Substitutions in a nanobody designed against a LysR-type helix-turn-helix protein

The target was an HTH lysR-type domain-containing protein from Motiliproteus sp. MSK22-1.

Target sequence: MGGSVMHDRRLIRLARQNLNLLVIFDALMTYRHLSQTAKVLCISQPAVSHALKKLREHYSDELFIKRAGGMHPTPFAESIADSINMLCRSLIFPYLSRRTLIL

Starting nanobody, numbered sequentially: QVQLVESGGGLVQAGGSLRLSCAASGSISNILTMGWYRQAPGKQRELVATIYSDGDTLYADSVKGRFTISRDNAKNTVYLQMNSLKPEDTAVYYCRHTLRRGGYREIYWGQGTQVTVSS

Backbone model:
């Protein structure tokens, strides 16, 4: 588990430049609503929407589809969710990979 | 602290059926998802099916129409009904739950149960 997170070069690159995007993705997996995600993260709902648009462009996937009960993850979003969750938890704890810590 | 225990795996001929069960115990509150993943030898673990707290479901394309996920809320148990089984369904099947713990998501895995489909 820890080794695969450290070796995922695409996720590490995205995290170095766009940490807020991954945190917003992880929160969307939990709350599945743009408004609730914005509330929890103490940012505006347009900021959440903008981040989702950028994530969609990066992954070439919708990631979440709007349905009556809120945002529904795509199969692709589910396939990357654990790795992103692990990365987000690692960034909160300062035991990041050496490449991430070099600035 | 959540423990997940799978059951119902085994050997079955192609075209047959199996029903997997996964019972959750421990501090079970704020469940976000209950689901099934599988891993064949030499392959990455992949999503099979998940059921969300609102009852919505998600299936891998390879199992749509053949597999059905369901849950018994009173027993904190999730099931996977697997019909029209194929040799390529042979894998270790893992139960997976996610829960909301305060402001973050926790992920729990079962020990896995072997499903072998003979041709």
């Amino acid at each position: 588990m820890g080794g695969s997170v450290m070796h995922d070069r695409r996720l590490i690159r995205l995290a170095r430049q766009n940490l807020n995007l991954l945190v917003i993705f992880d929160a969307l997996m939990t709350y599945r609503h743009l408004s609730q995600t914005a509330k929890v993260l103490c940012i505006s709902q347009p900021a959440v929407s903008h981040a989702l648009k950028k994530l969609r462009e990066h992954y070439s996937d919708e990631l979440f589809i709007k349905r009556a009960g809120g945002m529904h993850p795509t199969p692709f979003a589910e396939s990357i969710a654990d790795s992103i969750n692990m990365l987000c938890r690692s960034l909160i704890f300062p035991y990041l990979s050496r490449r991430t810590l070099i600035l | 602290q959540v423990q997940l225990v799978e059951s119902g795996g085994g050997l079955v001929q192609a075209g047959g059926s199996l029903r997997l069960s996964c019972a959750a115990s421990g501090s079970i509150s704020n469940i976000l998802t209950m689901g099934w993943y599988r891993q064949a030898p030499g392959k990455q673990r992949e999503l099979v099916a998940t059921i969300y707290s609102d009852g919505d479901t998600l299936y891998a394309d390879s199992v749509k129409g053949r597999f059905t996920i369901s849950r018994d809320n009173a027993k904190n148990t999730v099931y996977l009904q697997m019909n029209s089984l194929k040799p390529e369904d042979t894998a270790v099947y893992y139960c997976r739950h996610t829960l909301r713990r305060g402001g973050y998501r926790e992920i729990y895995w079962g020990q896995g149960t072997q499903v072998t489909v003979s041709s």

All structures and changes in binding were computed, not measured.

The first mutant combined T33N in CDR1 with T98I and I107S in CDR3. Neither threonine had a steady target contact, while Ile107 lay against target Asp82 and Asn85. Predicted affinity was higher than for the starting design, and this mutant became the incumbent. The pose shifted: Asn33 hydrogen-bonded to target Arg32 and Glu78, Ile98 grazed both, and Ser107 made no lasting contact. Binder Leu47 gained target Pro75, while binder Asp54 lost its salt bridge to Arg32. An amide can both donate and accept hydrogen bonds, which may suit this oppositely charged pair, but no substitution was isolated.

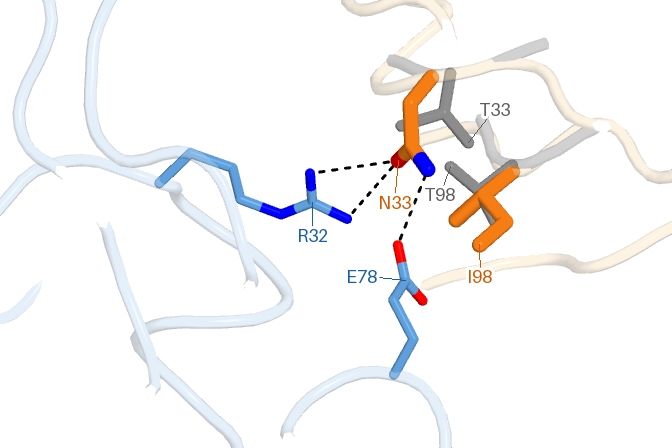
T33N and T98I near target Arg32 and Glu78, with old side chains gray, new ones orange and target residues blue. The close-ups each come from a single predicted structure, whose polar contacts are dashed; the text goes by what most predictions agree on, which may be fewer bonds.

R100L and R105Y replaced CDR3 arginines. Arg100 rested on target Thr30 and Tyr31, while Arg105 formed a salt bridge with target Asp26, hydrogen-bonded to its backbone and to Thr30, and lay along Met29. Together the substitutions were predicted to impair binding severely. No reliable pose emerged, possibly because neither replacement could pair with Asp26.

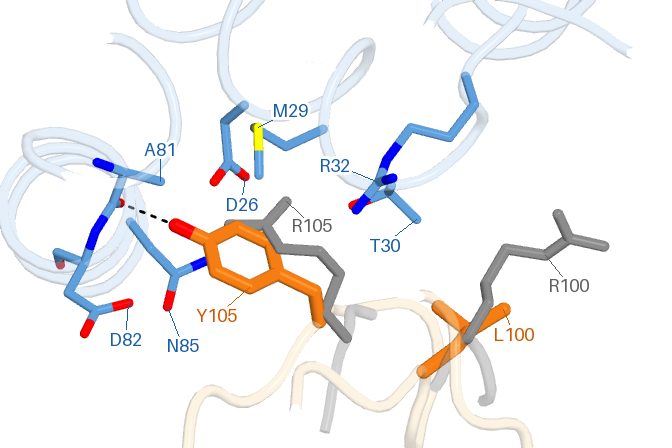
R105Y and R100L near target Asp26, Met29 and Thr30.

N33P replaced the side chain bonded to target Arg32 and Glu78. Relative to the incumbent, it seemed to disfavor complex formation strongly in the model. The mutant could not be placed with confidence. Proline cannot make those hydrogen bonds and may also have distorted CDR1.

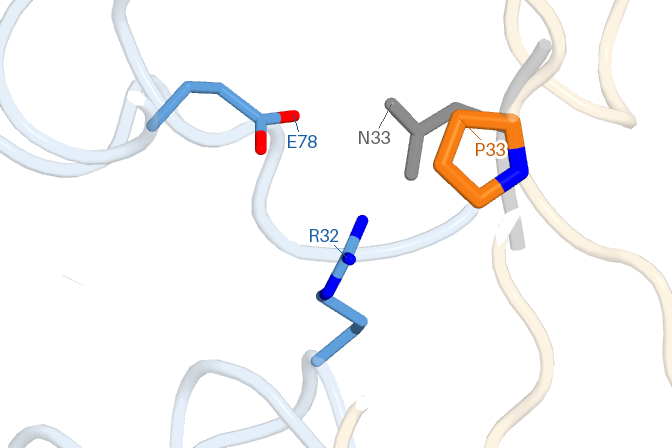
N33P overlaid on the earlier pose, with target Arg32 and Glu78.

Y52R and L58F in CDR2 were combined with R105K. Tyr52 lay against target His72 and Pro73, hydrogen-bonding to the latter's backbone; Leu58 met target Thr74 and Pro75; Arg105 engaged target Asp26. The combination was predicted to be a major setback. Its pose was uncertain. Lysine retained the charge at 105 but not arginine's hydrogen-bonding geometry, although either CDR2 change could have been responsible.

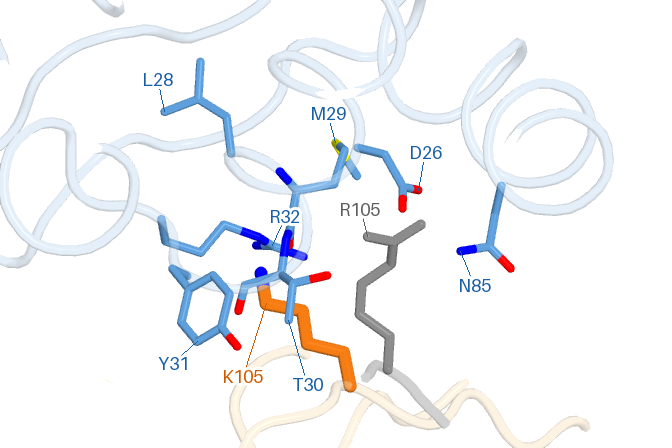
R105K overlaid on the earlier pose, with target Asp26, Met29 and Thr30.

G102A and Y104H altered the CDR3 tip, where Gly102 brushed target Tyr31 and Tyr104 brushed target Thr30 and Arg89. The mutant was expected to hold the target about as tightly as the incumbent, which was retained. Ala102 made no steady contact and His104 kept the same light ones, suggesting that the tip contributed little.

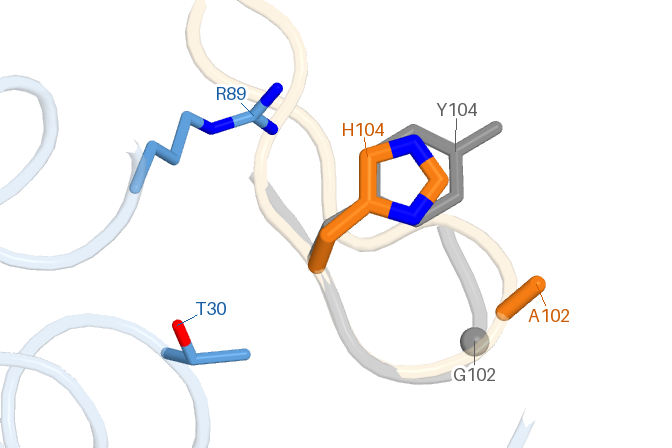
Y104H and G102A near target Thr30 and Arg89.

I98Y enlarged a residue that only grazed target Arg32 and Glu78. Computed affinity was lower than the incumbent's. Tyr98 additionally skimmed target Met29, Ala81 and Asp82, and binder Arg96 switched its salt bridge from Asp82 to Glu78. The ring may have disturbed its neighbor without finding a snug fit.

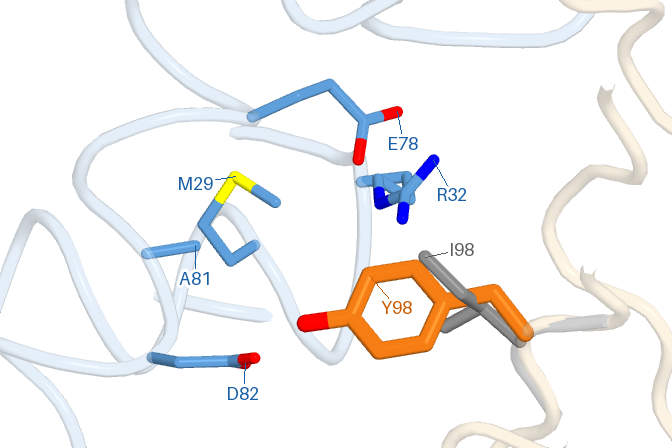
I98Y amid target Met29, Arg32, Glu78, Ala81 and Asp82.

L32E, Y52W and Y104L were introduced together. Leu32 lay against target Arg32, Tyr52 against target His72 and Pro73, and Tyr104 loosely near target Thr30 and Arg89. The set greatly impaired predicted binding. No dependable complex was obtained; tryptophan may have been too bulky, or glutamate a poor replacement for a nonpolar contact.

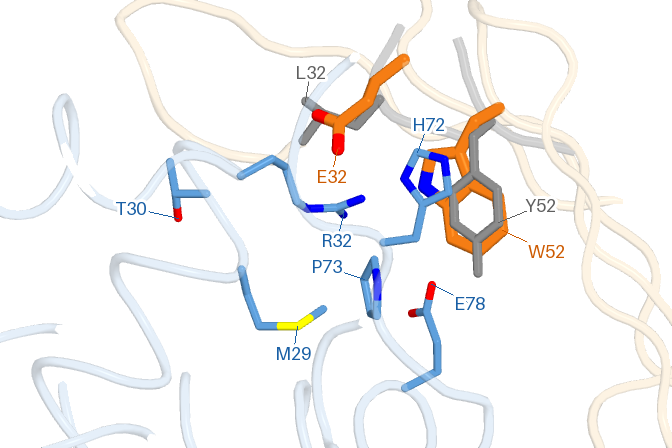
Y52W and L32E overlaid on the earlier pose, with target Arg32, His72 and Pro73.

L32D, N33Y and L58Q changed the residues facing target Arg32, Glu78, Thr74 and Pro75. In the model, they appeared to disfavor the complex markedly. Asp32 formed a salt bridge with target Arg32, Tyr33 lay against it and hydrogen-bonded to Glu78, and Gln58 bonded to the backbone of target Pro73. However, binder Arg105 lost target Asp26 and binder Arg100 lost target Tyr31, which may have outweighed the gains.

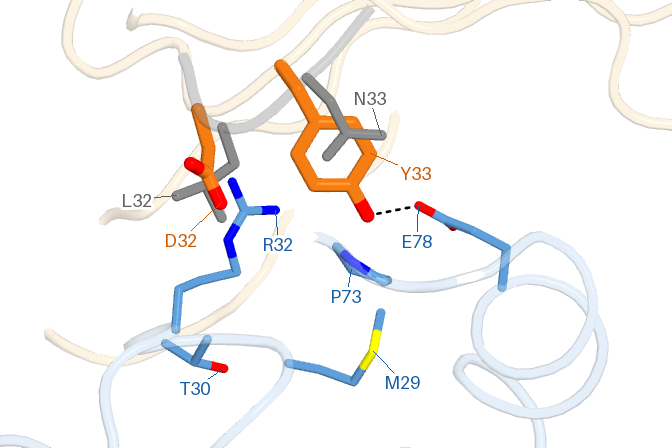
N33Y and L32D near target Arg32 and Glu78.

R100S shortened the side chain resting on target Thr30 and Tyr31. It was a predicted setback. Ser100 scarcely reached Thr30, and a new contact between binder Tyr104 and target Phe93 evidently did not compensate. Arginine's length probably mattered here.

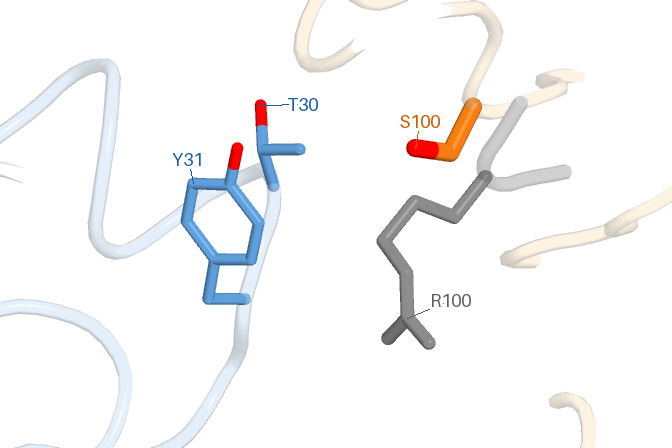
R100S beside target Thr30 and Tyr31.

Y52W, L58G and Y104P altered the contacts with target His72 through Pro75 and the faint ones with Thr30 and Arg89. This mutant was expected to hold the target far more weakly. Its placement was unresolved. Tryptophan at 52 was again a suspect, but glycine and proline could each have unsettled the backbone.

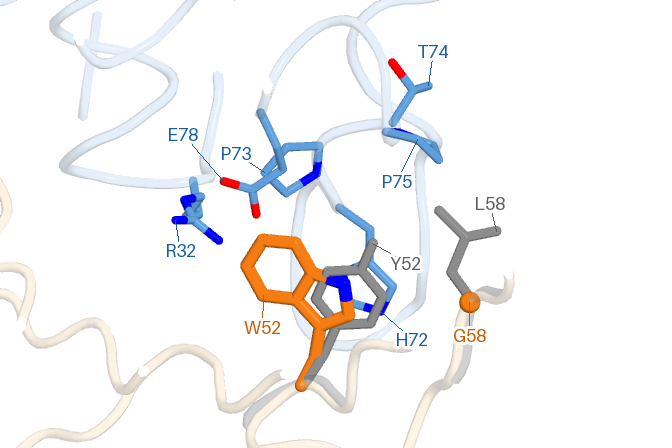
Y52W and L58G overlaid on the earlier pose, with target His72, Pro73 and Pro75.

Y52D, L58I and R105N replaced the residues on target His72 through Pro75 and the partner of target Asp26. Predicted affinity was much lower than the incumbent's. No credible pose was found, plausibly because both an aromatic contact and a salt bridge were removed.

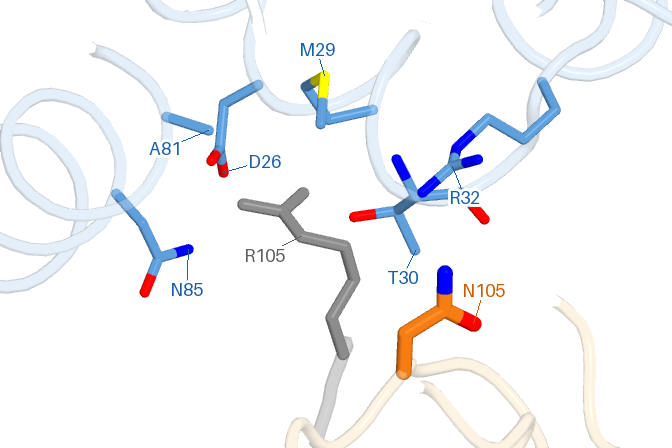
R105N overlaid on the earlier pose, with target Asp26, Met29 and Thr30.

Y52F removed the hydroxyl from the ring that met target His72 and bonded to the backbone of Pro73. It improved predicted binding, and the mutant became the incumbent. Phe52 still lay against both residues, while binder Leu58 loosened from target Pro75. The hydrogen bond may not have repaid the cost of stripping water from the hydroxyl.

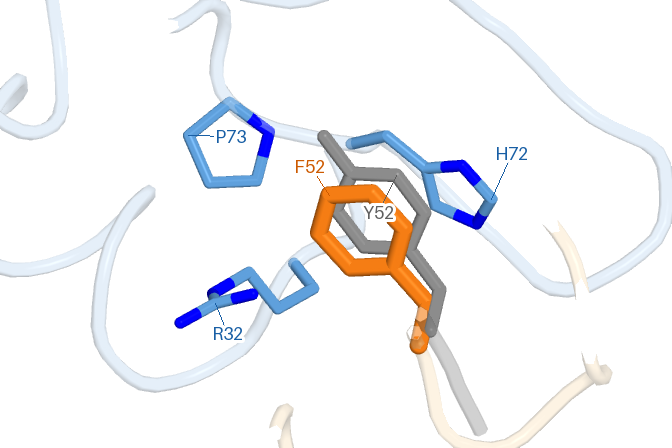
Y52F beside target His72 and Pro73.

F52Y restored the hydroxyl beside target His72 and Pro73, and G102A altered a residue skimming target Thr30 and Tyr31. The pair seemed to disfavor the modelled complex. Tyr52 regained its backbone bond, Ala102 had no steady contact, and binder Asp56 lost its hydrogen bond to His72. Since G102A had earlier been part of a neutral mutant, the hydroxyl was the likelier cause.

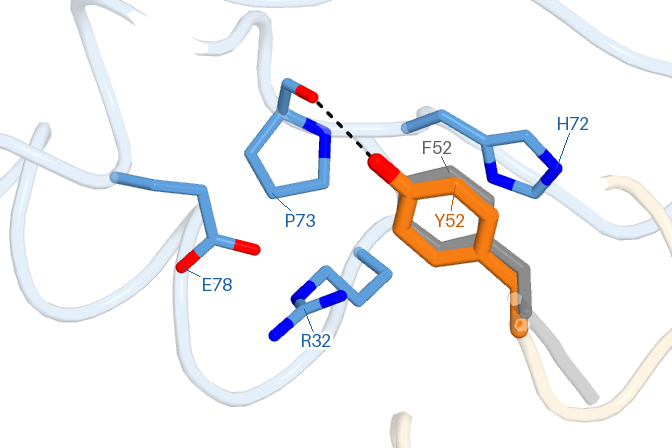
F52Y near target Arg32, His72, Pro73 and Glu78.

Y104R replaced a residue in marginal contact with target Thr30. The predicted effect was negligible, and it was not kept. Arg104 remained peripheral, and new hydrogen bonds from binder Arg100 and Gly103 to target Thr30 and Tyr31, respectively, brought no evident benefit.

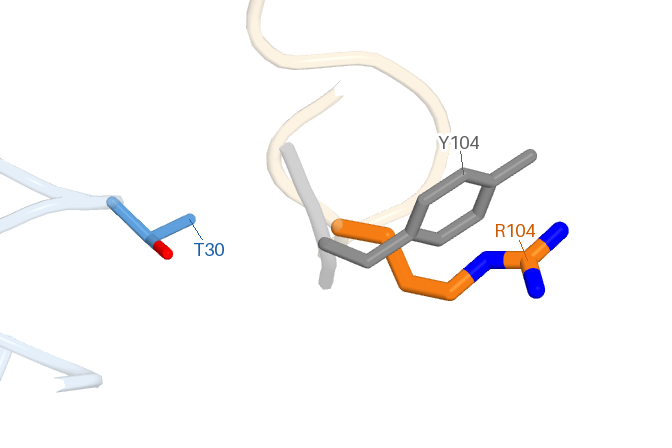
Y104R near target Thr30.

L32F was paired with D56Y in CDR2. Leu32 lay against target Arg32, while Asp56 formed a salt bridge with target Arg67 and a hydrogen bond with His72. The mutant was expected to grip the target much more weakly. Phe32 met target Thr30 and Arg32, and Tyr56 rested on Arg67 and His72 without the polar bonds. Either lost bonds or added bulk might have been responsible; the contacts did not settle this.

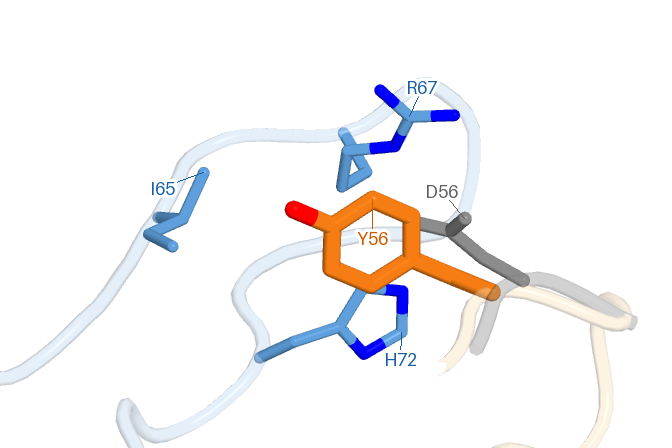
D56Y near target Ile65, Arg67 and His72.

D56G alone removed the side chain bonded to target Arg67 and His72. Computed affinity was similar, and the incumbent stood. Gly56 only brushed His72, and binder Leu58 regained target Pro75. The salt bridge thus appeared dispensable, making bulk at 32 or 56 the better explanation for the preceding mutant.

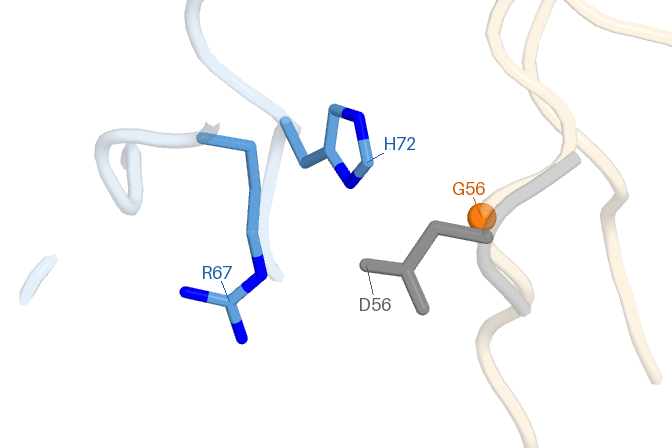
D56G near target Arg67 and His72.

D56G was then combined with L58A. In the incumbent, Asp56 engaged target Arg67 and His72, and Leu58 skimmed target Pro73, Thr74 and Pro75. The pair improved predicted binding and was adopted. Gly56 again grazed His72, while Ala58 sat against Pro75. Because D56G alone was neutral, the gain pointed to L58A, at least alongside Gly56; a methyl group may have allowed a closer fit.

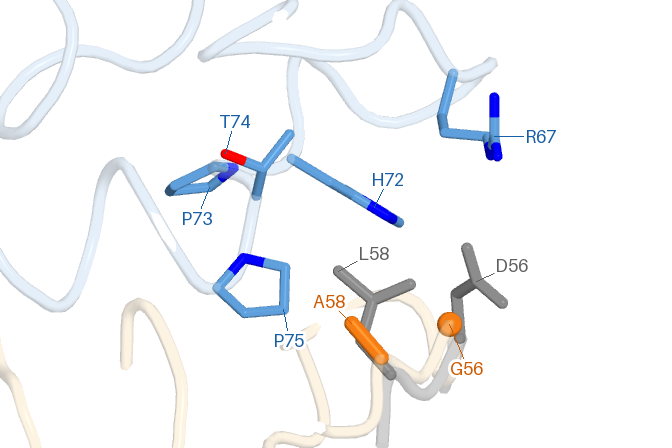
D56G and L58A near target Arg67, His72 and Pro75.

This mutant was the best overall, carrying T33N, Y52F, D56G, L58A, T98I and I107S. Its interface was confidently modelled, and it was predicted to bind far better than the starting design.

Final sequence: QVQLVESGGGLVQAGGSLRLSCAASGSISNILNMGWYRQAPGKQRELVATIFSDGGTAYADSVKGRFTISRDNAKNTVYLQMNSLKPEDTAVYYCRHILRRGGYRESYWGQGTQVTVSS

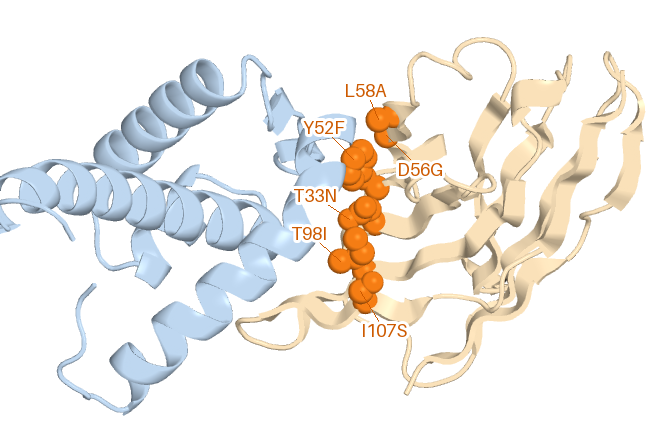
The final complex, with the target pale blue, the binder pale orange and substituted side chains as orange spheres.

The predictions favored an amide at binder position 33 bridging target Arg32 and Glu78, phenylalanine at 52 against target His72 and Pro73, and alanine at 58 on target Pro75, with Gly56 nearby. They also favored retaining Arg100 on target Thr30 and Tyr31, and Arg105 on target Asp26, Met29 and Thr30, although Arg105 was never changed alone. Binder Leu32, Leu47, Asp54 and Arg96 completed the interface, meeting target Arg32, Pro75, His72 and Asp82, respectively. Position 104 tolerated histidine or arginine, and the salt bridge to target Arg67 was expendable. The predictions argued against proline at 33, tyrosine at 98 and serine at 100, and, on evidence from combined substitutions only, against acidic or aromatic residues at 32 and charged or larger ones at 52.